Substitutions in an antibody against the albicidin resistance protein

The target was a bacterial albicidin resistance protein. The site considered here was largely helical, with many glutamates and arginines among its alanines and leucines.

Target sequence: MFEKYYTPEQRAQLAKRAEALGEERIREVEAEWPRLMEAVRAEMEKGTDPSAPRVQALARRWEALVEEFTGSDPGIEASLRRMYEQETTVHGINTASVRAMGEYIERALVADREEK

Starting antibody Fv: VH: EVQLQESGPSLVKPSQTLSLTCSVTGDSIEDDIWSWIRKFPGNKLEYMGYIIYEEDPYYHPSLKSRISITRDTSKNQYYLQLNSVTTEDTATYYCASEDYYVWGAGTTVTVSS VL: DIVLTQSPATLSVTPGDSVSLSCRASQSVLSRIHWYQQKSHESPRLLIKYRGRLASGIPSRFSGSGSGTDFTLSINSVETEDFGMYFCQQDTRGLYTFGGGTKLEIK

Structure prediction before any mutation:
Amino acid sequence: MFEKYYTPEQRAQLAKRAEALGEERIREVEAEWPRLMEAVRAEMEKGTDPSAPRVQALARRWEALVEEFTGSDPGIEASLRRMYEQETTVHGINTASVRAMGEYIERALVADREEK
Amino acid sequence: EVQLQESGPSLVKPSQTLSLTCSVTGDSIEDDIWSWIRKFPGNKLEYMGYIIYEEDPYYHPSLKSRISITRDTSKNQYYLQLNSVTTEDTATYYCASEDYYVWGAGTTVTVSS
Amino acid sequence: DIVLTQSPATLSVTPGDSVSLSCRASQSVLSRIHWYQQKSHESPRLLIKYRGRLASGIPSRFSGSGSGTDFTLSINSVETEDFGMYFCQQDTRGLYTFGGGTKLEIK
Repeated sequence: MFEKYYTPEQRAQLAKRAEALGEERIREVEAEWPRLMEAVRAEMEKGTDPSAPRVQALARRWEALVEEFTGSDPGIEASLRRMYEQETTVHGINTASVRAMGEYIERALVADREEK
Repeated sequence: EVQLQESGPSLVKPSQTLSLTCSVTGDSIEDDIWSWIRKFPGNKLEYMGYIIYEEDPYYHPSLKSRISITRDTSKNQYYLQLNSVTTEDTATYYCASEDYYVWGAGTTVTVSS
Repeated sequence: DIVLTQSPATLSVTPGDSVSLSCRASQSVLSRIHWYQQKSHESPRLLIKYRGRLASGIPSRFSGSGSGTDFTLSINSVETEDFGMYFCQQDTRGLYTFGGGTKLEIK
């Protein structure tokens, strides 16, 4: 799966970033994702407006974790998006659910930028 | 309008427990992300911890063994408890809302024999 | 931890001057730098989020720039109300950190 979406250069870049982060930080990130997703899902189920302060705070956390993975590299961000668009599961998680949360988060980030 | 106010002792002896209260008005603490931040003499700021996911607060690793952040939604308050304080814990303590980017007025705590 | 180093520690200026305050990170924080102003006996006030986005109600004389590890807060034509402390803050990881601050004072 990873090899299907990431070039050898991207995989090397990600491996180097993972080594620099270290095992403890990686475990922290892995532990945070399920909790963050559950919190986002709860707000979606309540119908909370993406512009609400709670959703904005969750969106900032989501974006920060994604950026820590991608390093804000546009190619890696595109590869990550393609993987979740084309696969039905990633790490045992339904990608349709993750994409729905991602769309909700994107609406929150867009709403924040437009409220100027 | 969301407002935060810290309260607690201004003087604590070494080895005792520092206990502070953040009282929140203008919004429910169930609907926000709440944090404790402290400012040391010399103007250095430190995030101590916060509640971002229901019952699972995040703590600064150096404080993890002696810090507790809890809340009481019926009183719309959240709390900081810091055990076994030393003179190095002397600081101005702030509670803050992550959702609104607002801070309380701050309360200065001196740890001294 | 990501260390943020602010310089200069103190900047003495006359109202009307234009100034730049530096924040340097020990590792990349991408664009996730925020700037706060704190006046004597007041709580910090958000000025800038995400490097260059002005917070609501902040005058346009404030601006932010930079990327990666090097960031700048600029004040075009300092006014008397601008004197005080300025802090940068990053939120790229679970533990947020602050810079040591720059004091902007009247010459």

Numbering is sequential along each chain. Antibody residues are marked heavy or light, and unmarked residues belong to the target. All structures and binding effects were predicted by computation, not measured in a laboratory. Each mutant was made from, and compared with, the best design so far, called the working design.

The first mutant changed D to F at heavy position 56 and, in the light chain, L to V at 30, R to H at 32 and T to L at 92. The starting antibody had no reliable placement on the target, so its contacts were unknown. The mutant looked like neither a better nor a worse predicted binder and was set aside. It did adopt a defined pose, with heavy F56 against A31, E32 and R35, light H32 hydrogen-bonded to E63, light L92 against A64 and E67, and light V30 grazing E67 and S72.

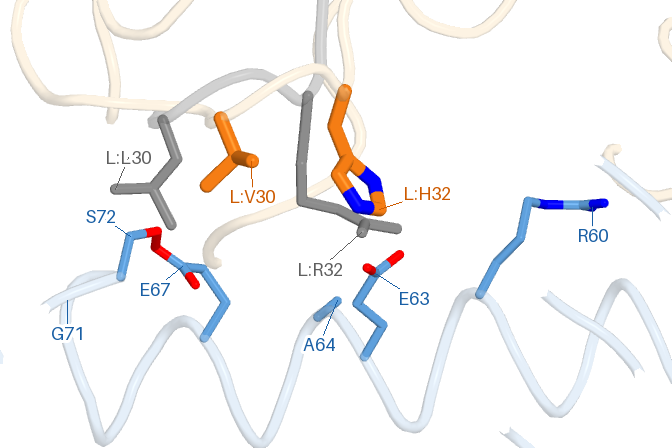
Light R32H and L30V near E63, E67 and S72, with old side chains gray, new ones orange and target residues blue. Here and below, any dashes link polar atoms that lie close in one sampled model; only those that persist from model to model count as bonds in the text.

The next mutant changed R to Y at light position 32, R to Y at 53 and Y to M at 96. Relative to the starting design, these substitutions were predicted to disfavor complex formation. No dependable pose emerged to explain why.

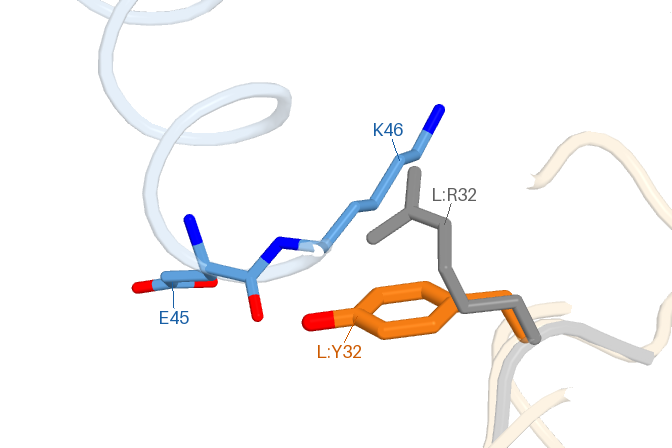
Light R32Y with E45 and K46, the old antibody overlaid on the new pose.

Y to V at heavy position 53 came with T to S at light position 92 and G to Y at light 94. Carrying these, the antibody was expected to attach less firmly. Its contacts remained unresolved.

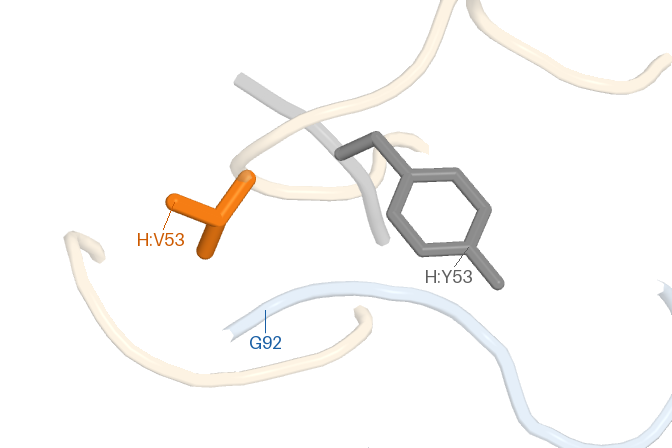
Heavy Y53V with G92, the old antibody overlaid on the new pose.

Another mutant changed I to V at heavy position 33, Y to W at 53 and Y to D at 100, plus L to F at light position 30. Predicted binding went down, again without a trustworthy structure.

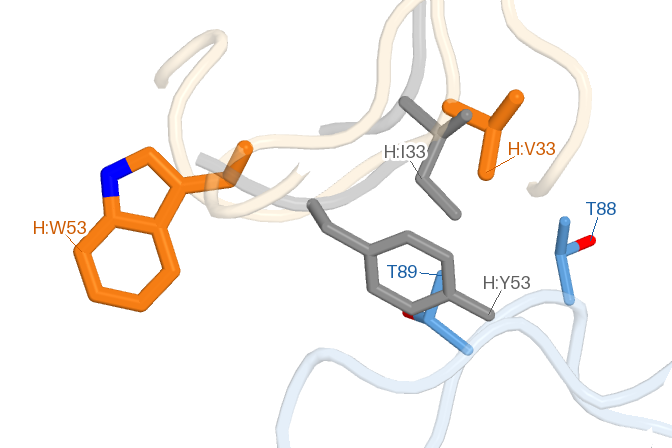
Heavy Y53W and I33V in an overlay with T88 and T89.

Y to K at heavy position 50 and D to E at heavy 99 accompanied Y to W at light position 50. The computed outcome was a less stable complex, whose geometry was too uncertain to interpret.

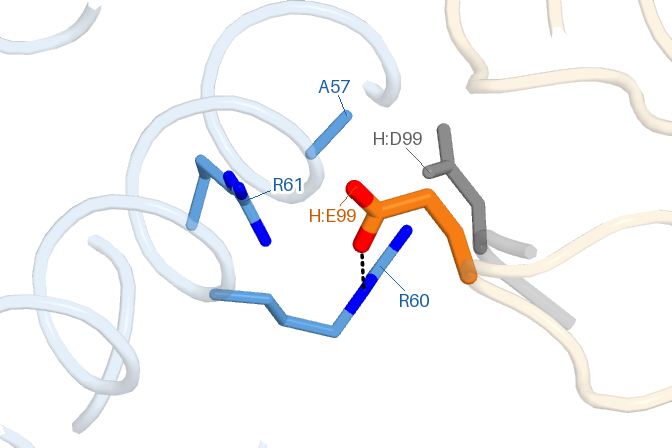
Heavy D99E in an overlay with A57, R60 and R61.

Next came D to N at heavy position 31, D to F at 56 and D to L at 99, with G to P at light position 94. The antibody ended up a far stronger predicted binder and became the working design. In a now well-defined pose, heavy N31 rested on R54, heavy F56 on A31, E32 and R35, and light P94 on R25. Heavy L99 lay against P53, Q56 and R60, with a backbone hydrogen bond to R60. Replacing aspartates probably lowered the cost of shedding water, while the nonpolar side chains could cover the carbon stems of charged target residues. No single substitution could be credited, and heavy F56 had appeared earlier without a net gain.

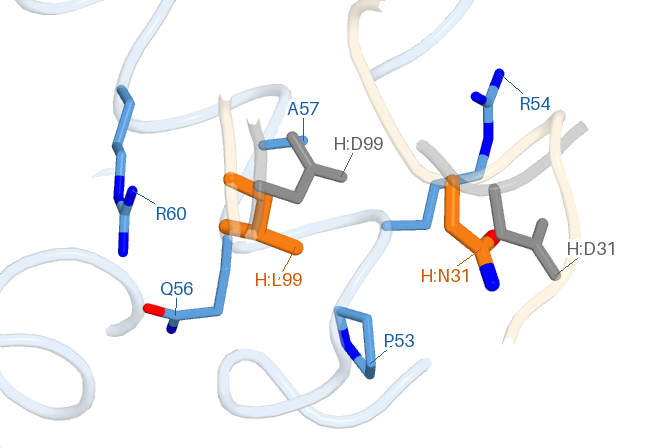
Heavy D99L and D31N in an overlay with P53, R54, Q56 and R60.

D to Y at heavy position 27 was combined with R to I at light position 93 and P to K at light 94. Heavy D27 had grazed P53, light R93 had lain against L21 and E68, and light P94 against R25. The mutant looked like a far worse binder in the prediction. Heavy Y27 met P53 more fully and light K94 still touched R25, but light I93 kept only L21. Removing a positive charge beside E68 and adding one beside R25 may both have been costly.

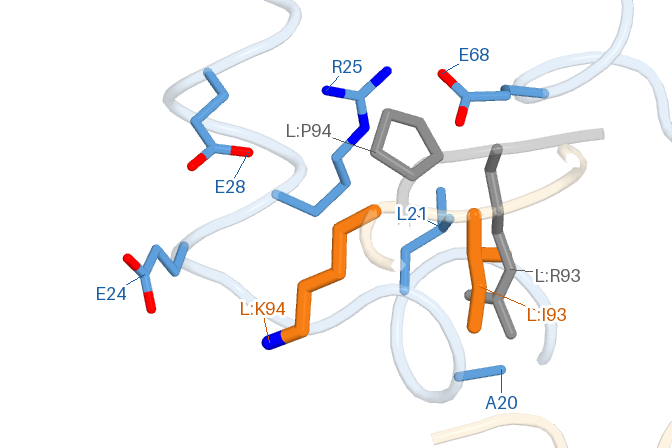
Light P94K and R93I near L21, R25 and E68.

I to T at heavy position 33 and F to I at heavy 56 joined L to A at light position 30. The old residues had, respectively, brushed R61, covered A31, E32 and R35, and touched G71. The substitutions were computed to disfavor complex formation. Heavy I56 reached only R35, and heavy Y50 lost its hydrogen bond to R61. Losing the broad aromatic face plausibly outweighed gains elsewhere, including a hydrogen bond from heavy Y58 to E32.

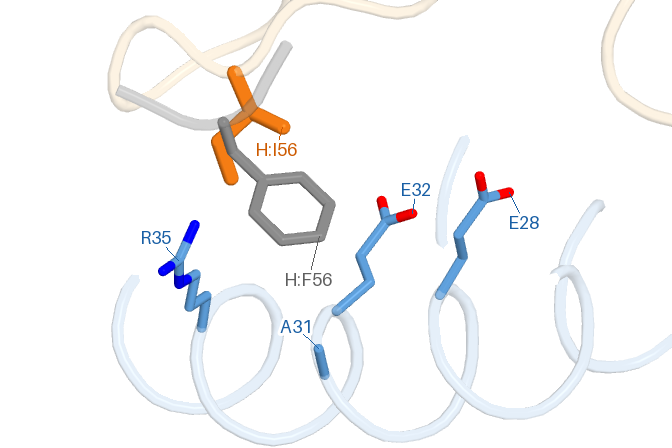
Heavy F56I near A31, E32 and R35.

A further mutant changed I to L at heavy position 52, which had touched R61, and F to V at heavy 56, on the A31 to R35 patch. It also changed L to Y at light position 30 and P to L at light 94, beside G71 and R25 respectively. It was expected to attach much less firmly. Light Y30 hydrogen-bonded to the G71 backbone, but the pose shifted, heavy L52 moved to L58 and heavy V56 kept only R35. Heavy Y50 and heavy Y53 lost their hydrogen bonds to R61 and E32, suggesting that their loop no longer fitted well.

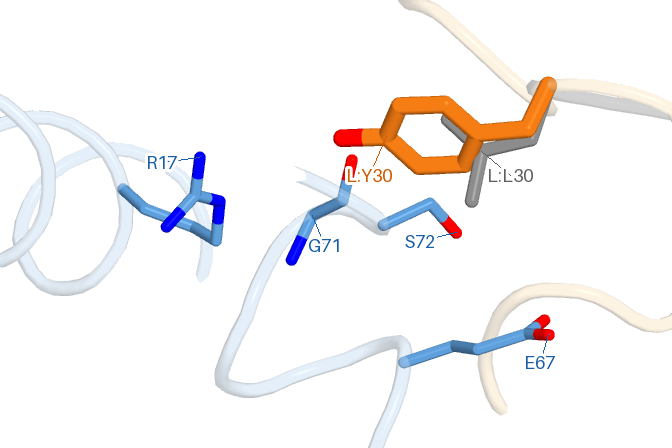
Light L30Y near G71 and S72.

Y to H at heavy position 53 and L to E at heavy 99 came with Y to M at light position 50 and Y to F at light 96. Heavy Y53 had hydrogen-bonded to E32 and lain across R35, L36 and A39, while heavy L99 had covered P53, Q56 and R60. Light Y50 had skimmed R60, and light Y96 had hydrogen-bonded to R61. Predicted binding fell sharply, and the pose became uncertain. Lost tyrosine hydroxyls and the return of an acid to heavy 99 were plausible causes.

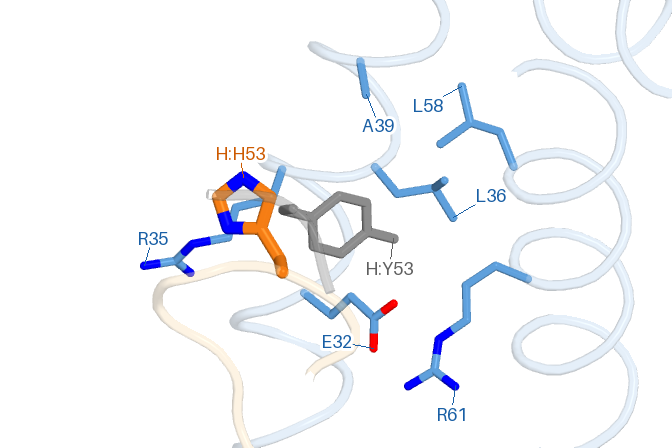
Heavy Y53H overlaid on the earlier pose, near E32, R35, L36 and A39.

F to Y at heavy position 56, on the A31 to R35 patch, accompanied Y to R at heavy 100, which had grazed P53, and K to L at light position 49, a framework lysine near the similarly charged R60. The modelled complex was greatly destabilized. Heavy Y56 retained only R35, heavy R100 still grazed P53, and light L49 brushed K116. Heavy Y101 gained a hydrogen bond to R60, but heavy N31 left R54. The added hydroxyl may have unseated the ring, outweighing any relief of repulsion.

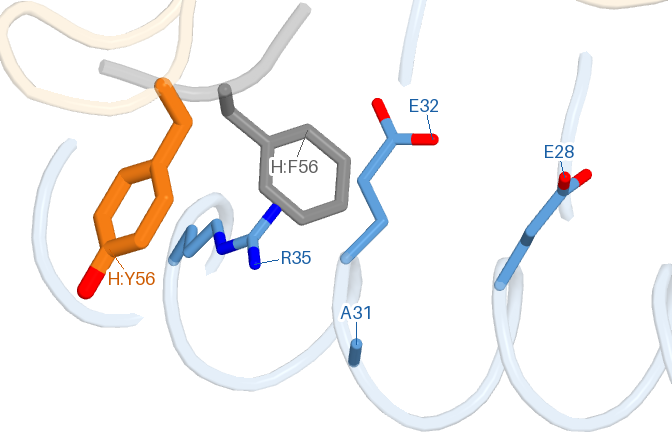
Heavy F56Y near A31, E32 and R35.

The following mutant changed N to Y at heavy position 31, Y to V at 50 and Y to E at 53, plus L to G at light position 30. The tyrosines had hydrogen-bonded to R61 and E32, heavy N31 had touched R54, and light L30 had touched G71. It ended up a far weaker predicted binder, with no settled pose. Removing both rings and placing an acid near E32 probably contributed.

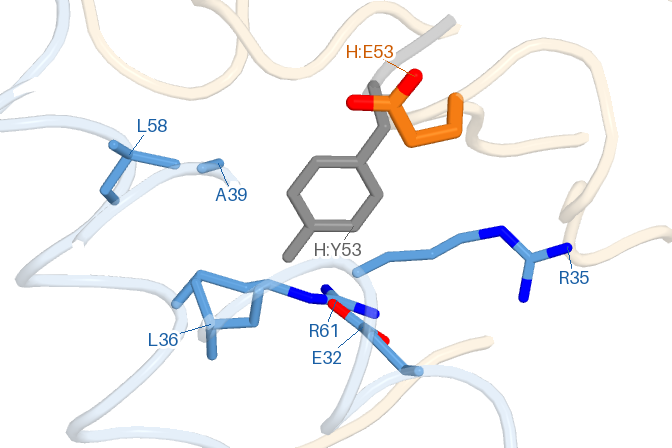
Heavy Y53E overlaid on the earlier pose, near E32, R35 and L36.

E to D at heavy position 30 and Y to G at heavy 101 joined L to V at light position 30 and R to H at light 32. Light R32 had formed salt bridges with E63 and E67, and the others had met R54, R60 and G71, respectively. The mutant looked like a much worse predicted binder. Heavy D30 kept a backbone hydrogen bond to R54, but the pose shifted, heavy G101 and light V30 made no lasting contact, and light H32 only grazed E63. A short, mostly neutral histidine presumably could not span both glutamates.

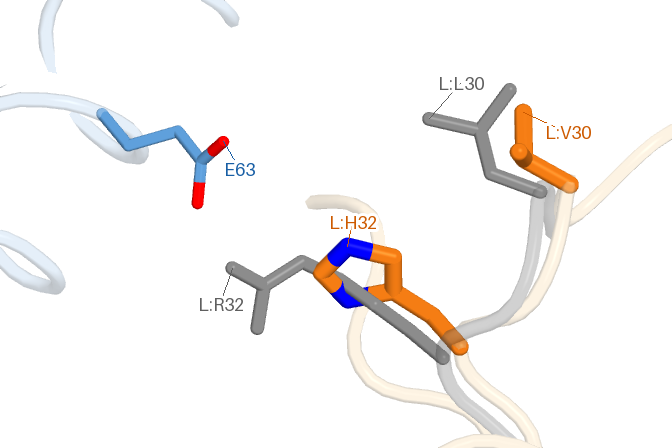
Light R32H and L30V in an overlay with E63.

One mutant changed N to F at heavy position 31, Y to F at 53, F to Y at 56 and Y to E at 100. Heavy N31 had touched R54, heavy Y100 had brushed P53, and the other two had shared E32 and R35. The set was predicted to disfavor complex formation strongly. No reliable contacts emerged, although heavy F53 necessarily lacked a hydroxyl to offer E32.

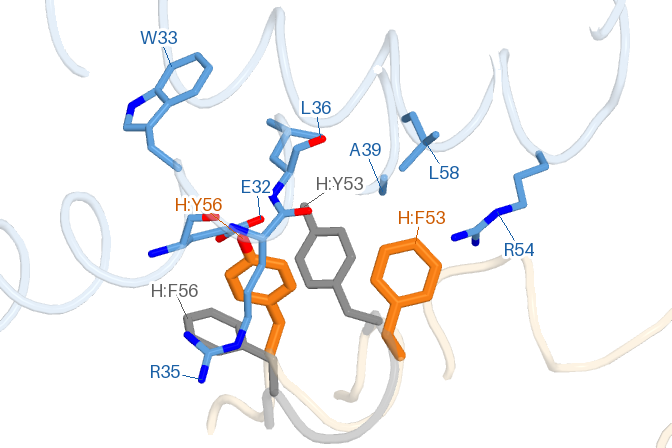
Heavy Y53F and F56Y overlaid on the earlier pose, near E32, R35 and L36.

In the light chain, L to R at position 30, T to K at 92 and Y to D at 96 replaced residues that had touched G71, grazed E68 and hydrogen-bonded to R61. The antibody was expected to attach less firmly. Light R30 and light K92 formed salt bridges with E77 and E67, but light D96 lost touch with the target. The pose shifted, parting heavy K64 from E24 and heavy Y53 from L36, and the new charge pairs apparently did not compensate.

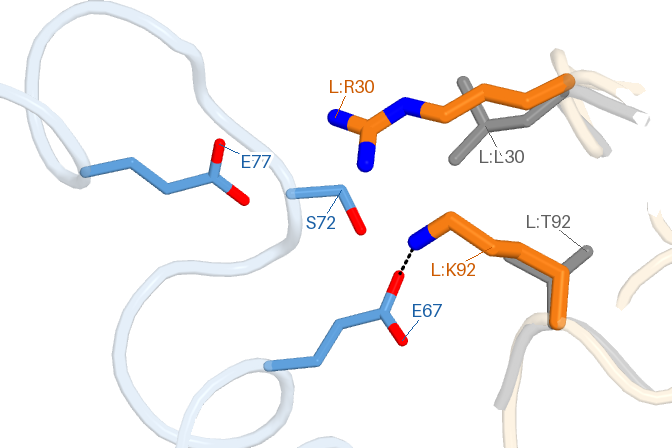
Light L30R and T92K in an overlay with E67, S72 and E77.

N to E at heavy position 31 and F to Y at heavy 56 came with R to M at light position 32. The old residues had met R54, the A31 to R35 patch, and E63 and E67, respectively. Computed binding dropped steeply, and the placement became unreliable. Methionine's inability to form salt bridges was one likely factor.

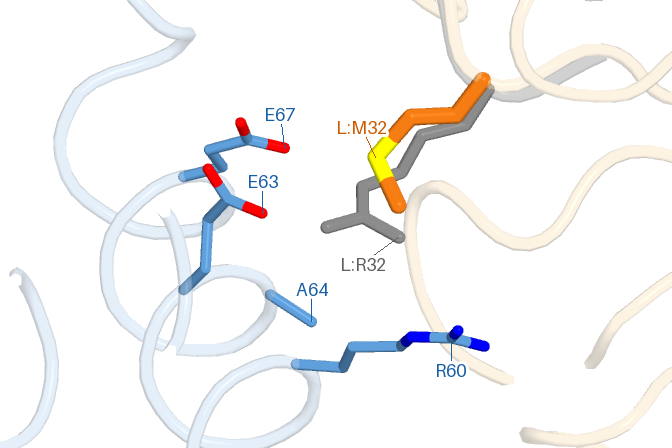
Light R32M overlaid on the earlier pose, near E63, A64 and E67.

S to K at light position 31, I to L at 33 and D to T at 91 replaced residues with no persistent target contact. The predicted outcome was a more stable complex, and this mutant became the working design. Light K31 just reached E67, while light L33 and light T91 stayed out of contact. The contacts explained little, though a more positive light chain may have suited the nearby glutamates.

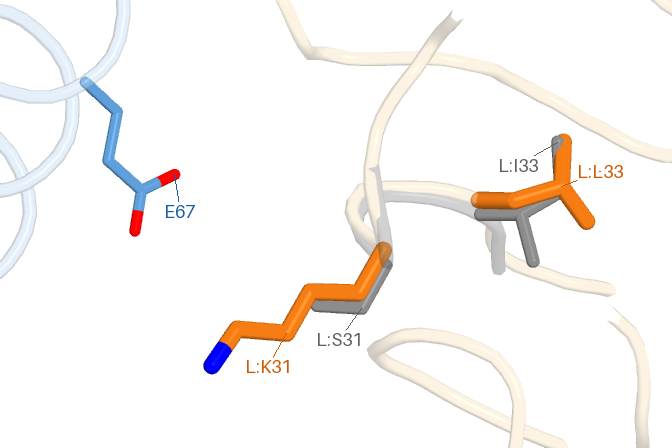
Light S31K and I33L with E67.

That mutant was the best overall, predicted to bind far better than the start. It carried N31, F56 and L99 in the heavy chain and K31, L33, T91 and P94 in the light chain.

Final sequence: VH: EVQLQESGPSLVKPSQTLSLTCSVTGDSIENDIWSWIRKFPGNKLEYMGYIIYEEFPYYHPSLKSRISITRDTSKNQYYLQLNSVTTEDTATYYCASELYYVWGAGTTVTVSS VL: DIVLTQSPATLSVTPGDSVSLSCRASQSVLKRLHWYQQKSHESPRLLIKYRGRLASGIPSRFSGSGSGTDFTLSINSVETEDFGMYFCQQTTRPLYTFGGGTKLEIK

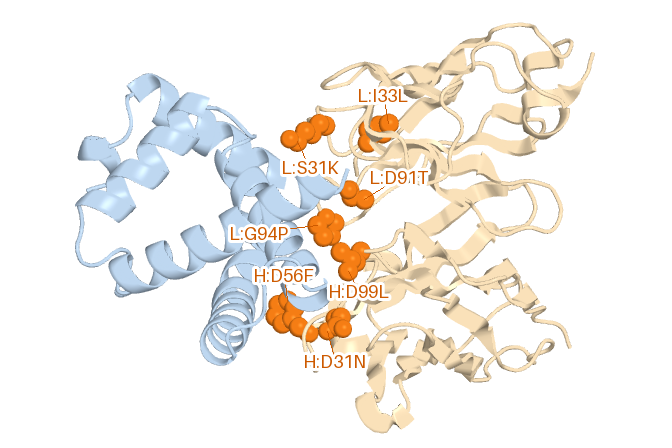
The final complex, with the target pale blue, the antibody pale orange and the substituted side chains as orange spheres.

The predictions favored a binder that covered the target's helices with aromatic and nonpolar side chains and paired selected charges. In the heavy chain, this meant phenylalanine at 56 over A31, E32 and R35, leucine at 99 against P53, Q56 and R60, and a small neutral residue at 31 beside R54. Tyrosines supplied hydrogen bonds from heavy 53 to E32, and from heavy 50 and light 96 to R61. Light P94 lay against R25, while basic residues met acids: light R32 with E63 and E67, light R93 with E68, and heavy K64 with E24. The predictions disfavored mutants with acids at heavy 31, 53 or 99, with branched side chains or tyrosine at heavy 56, or with new salt bridges gained at the expense of the pose. Because substitutions always came in groups, each preference remained an inference.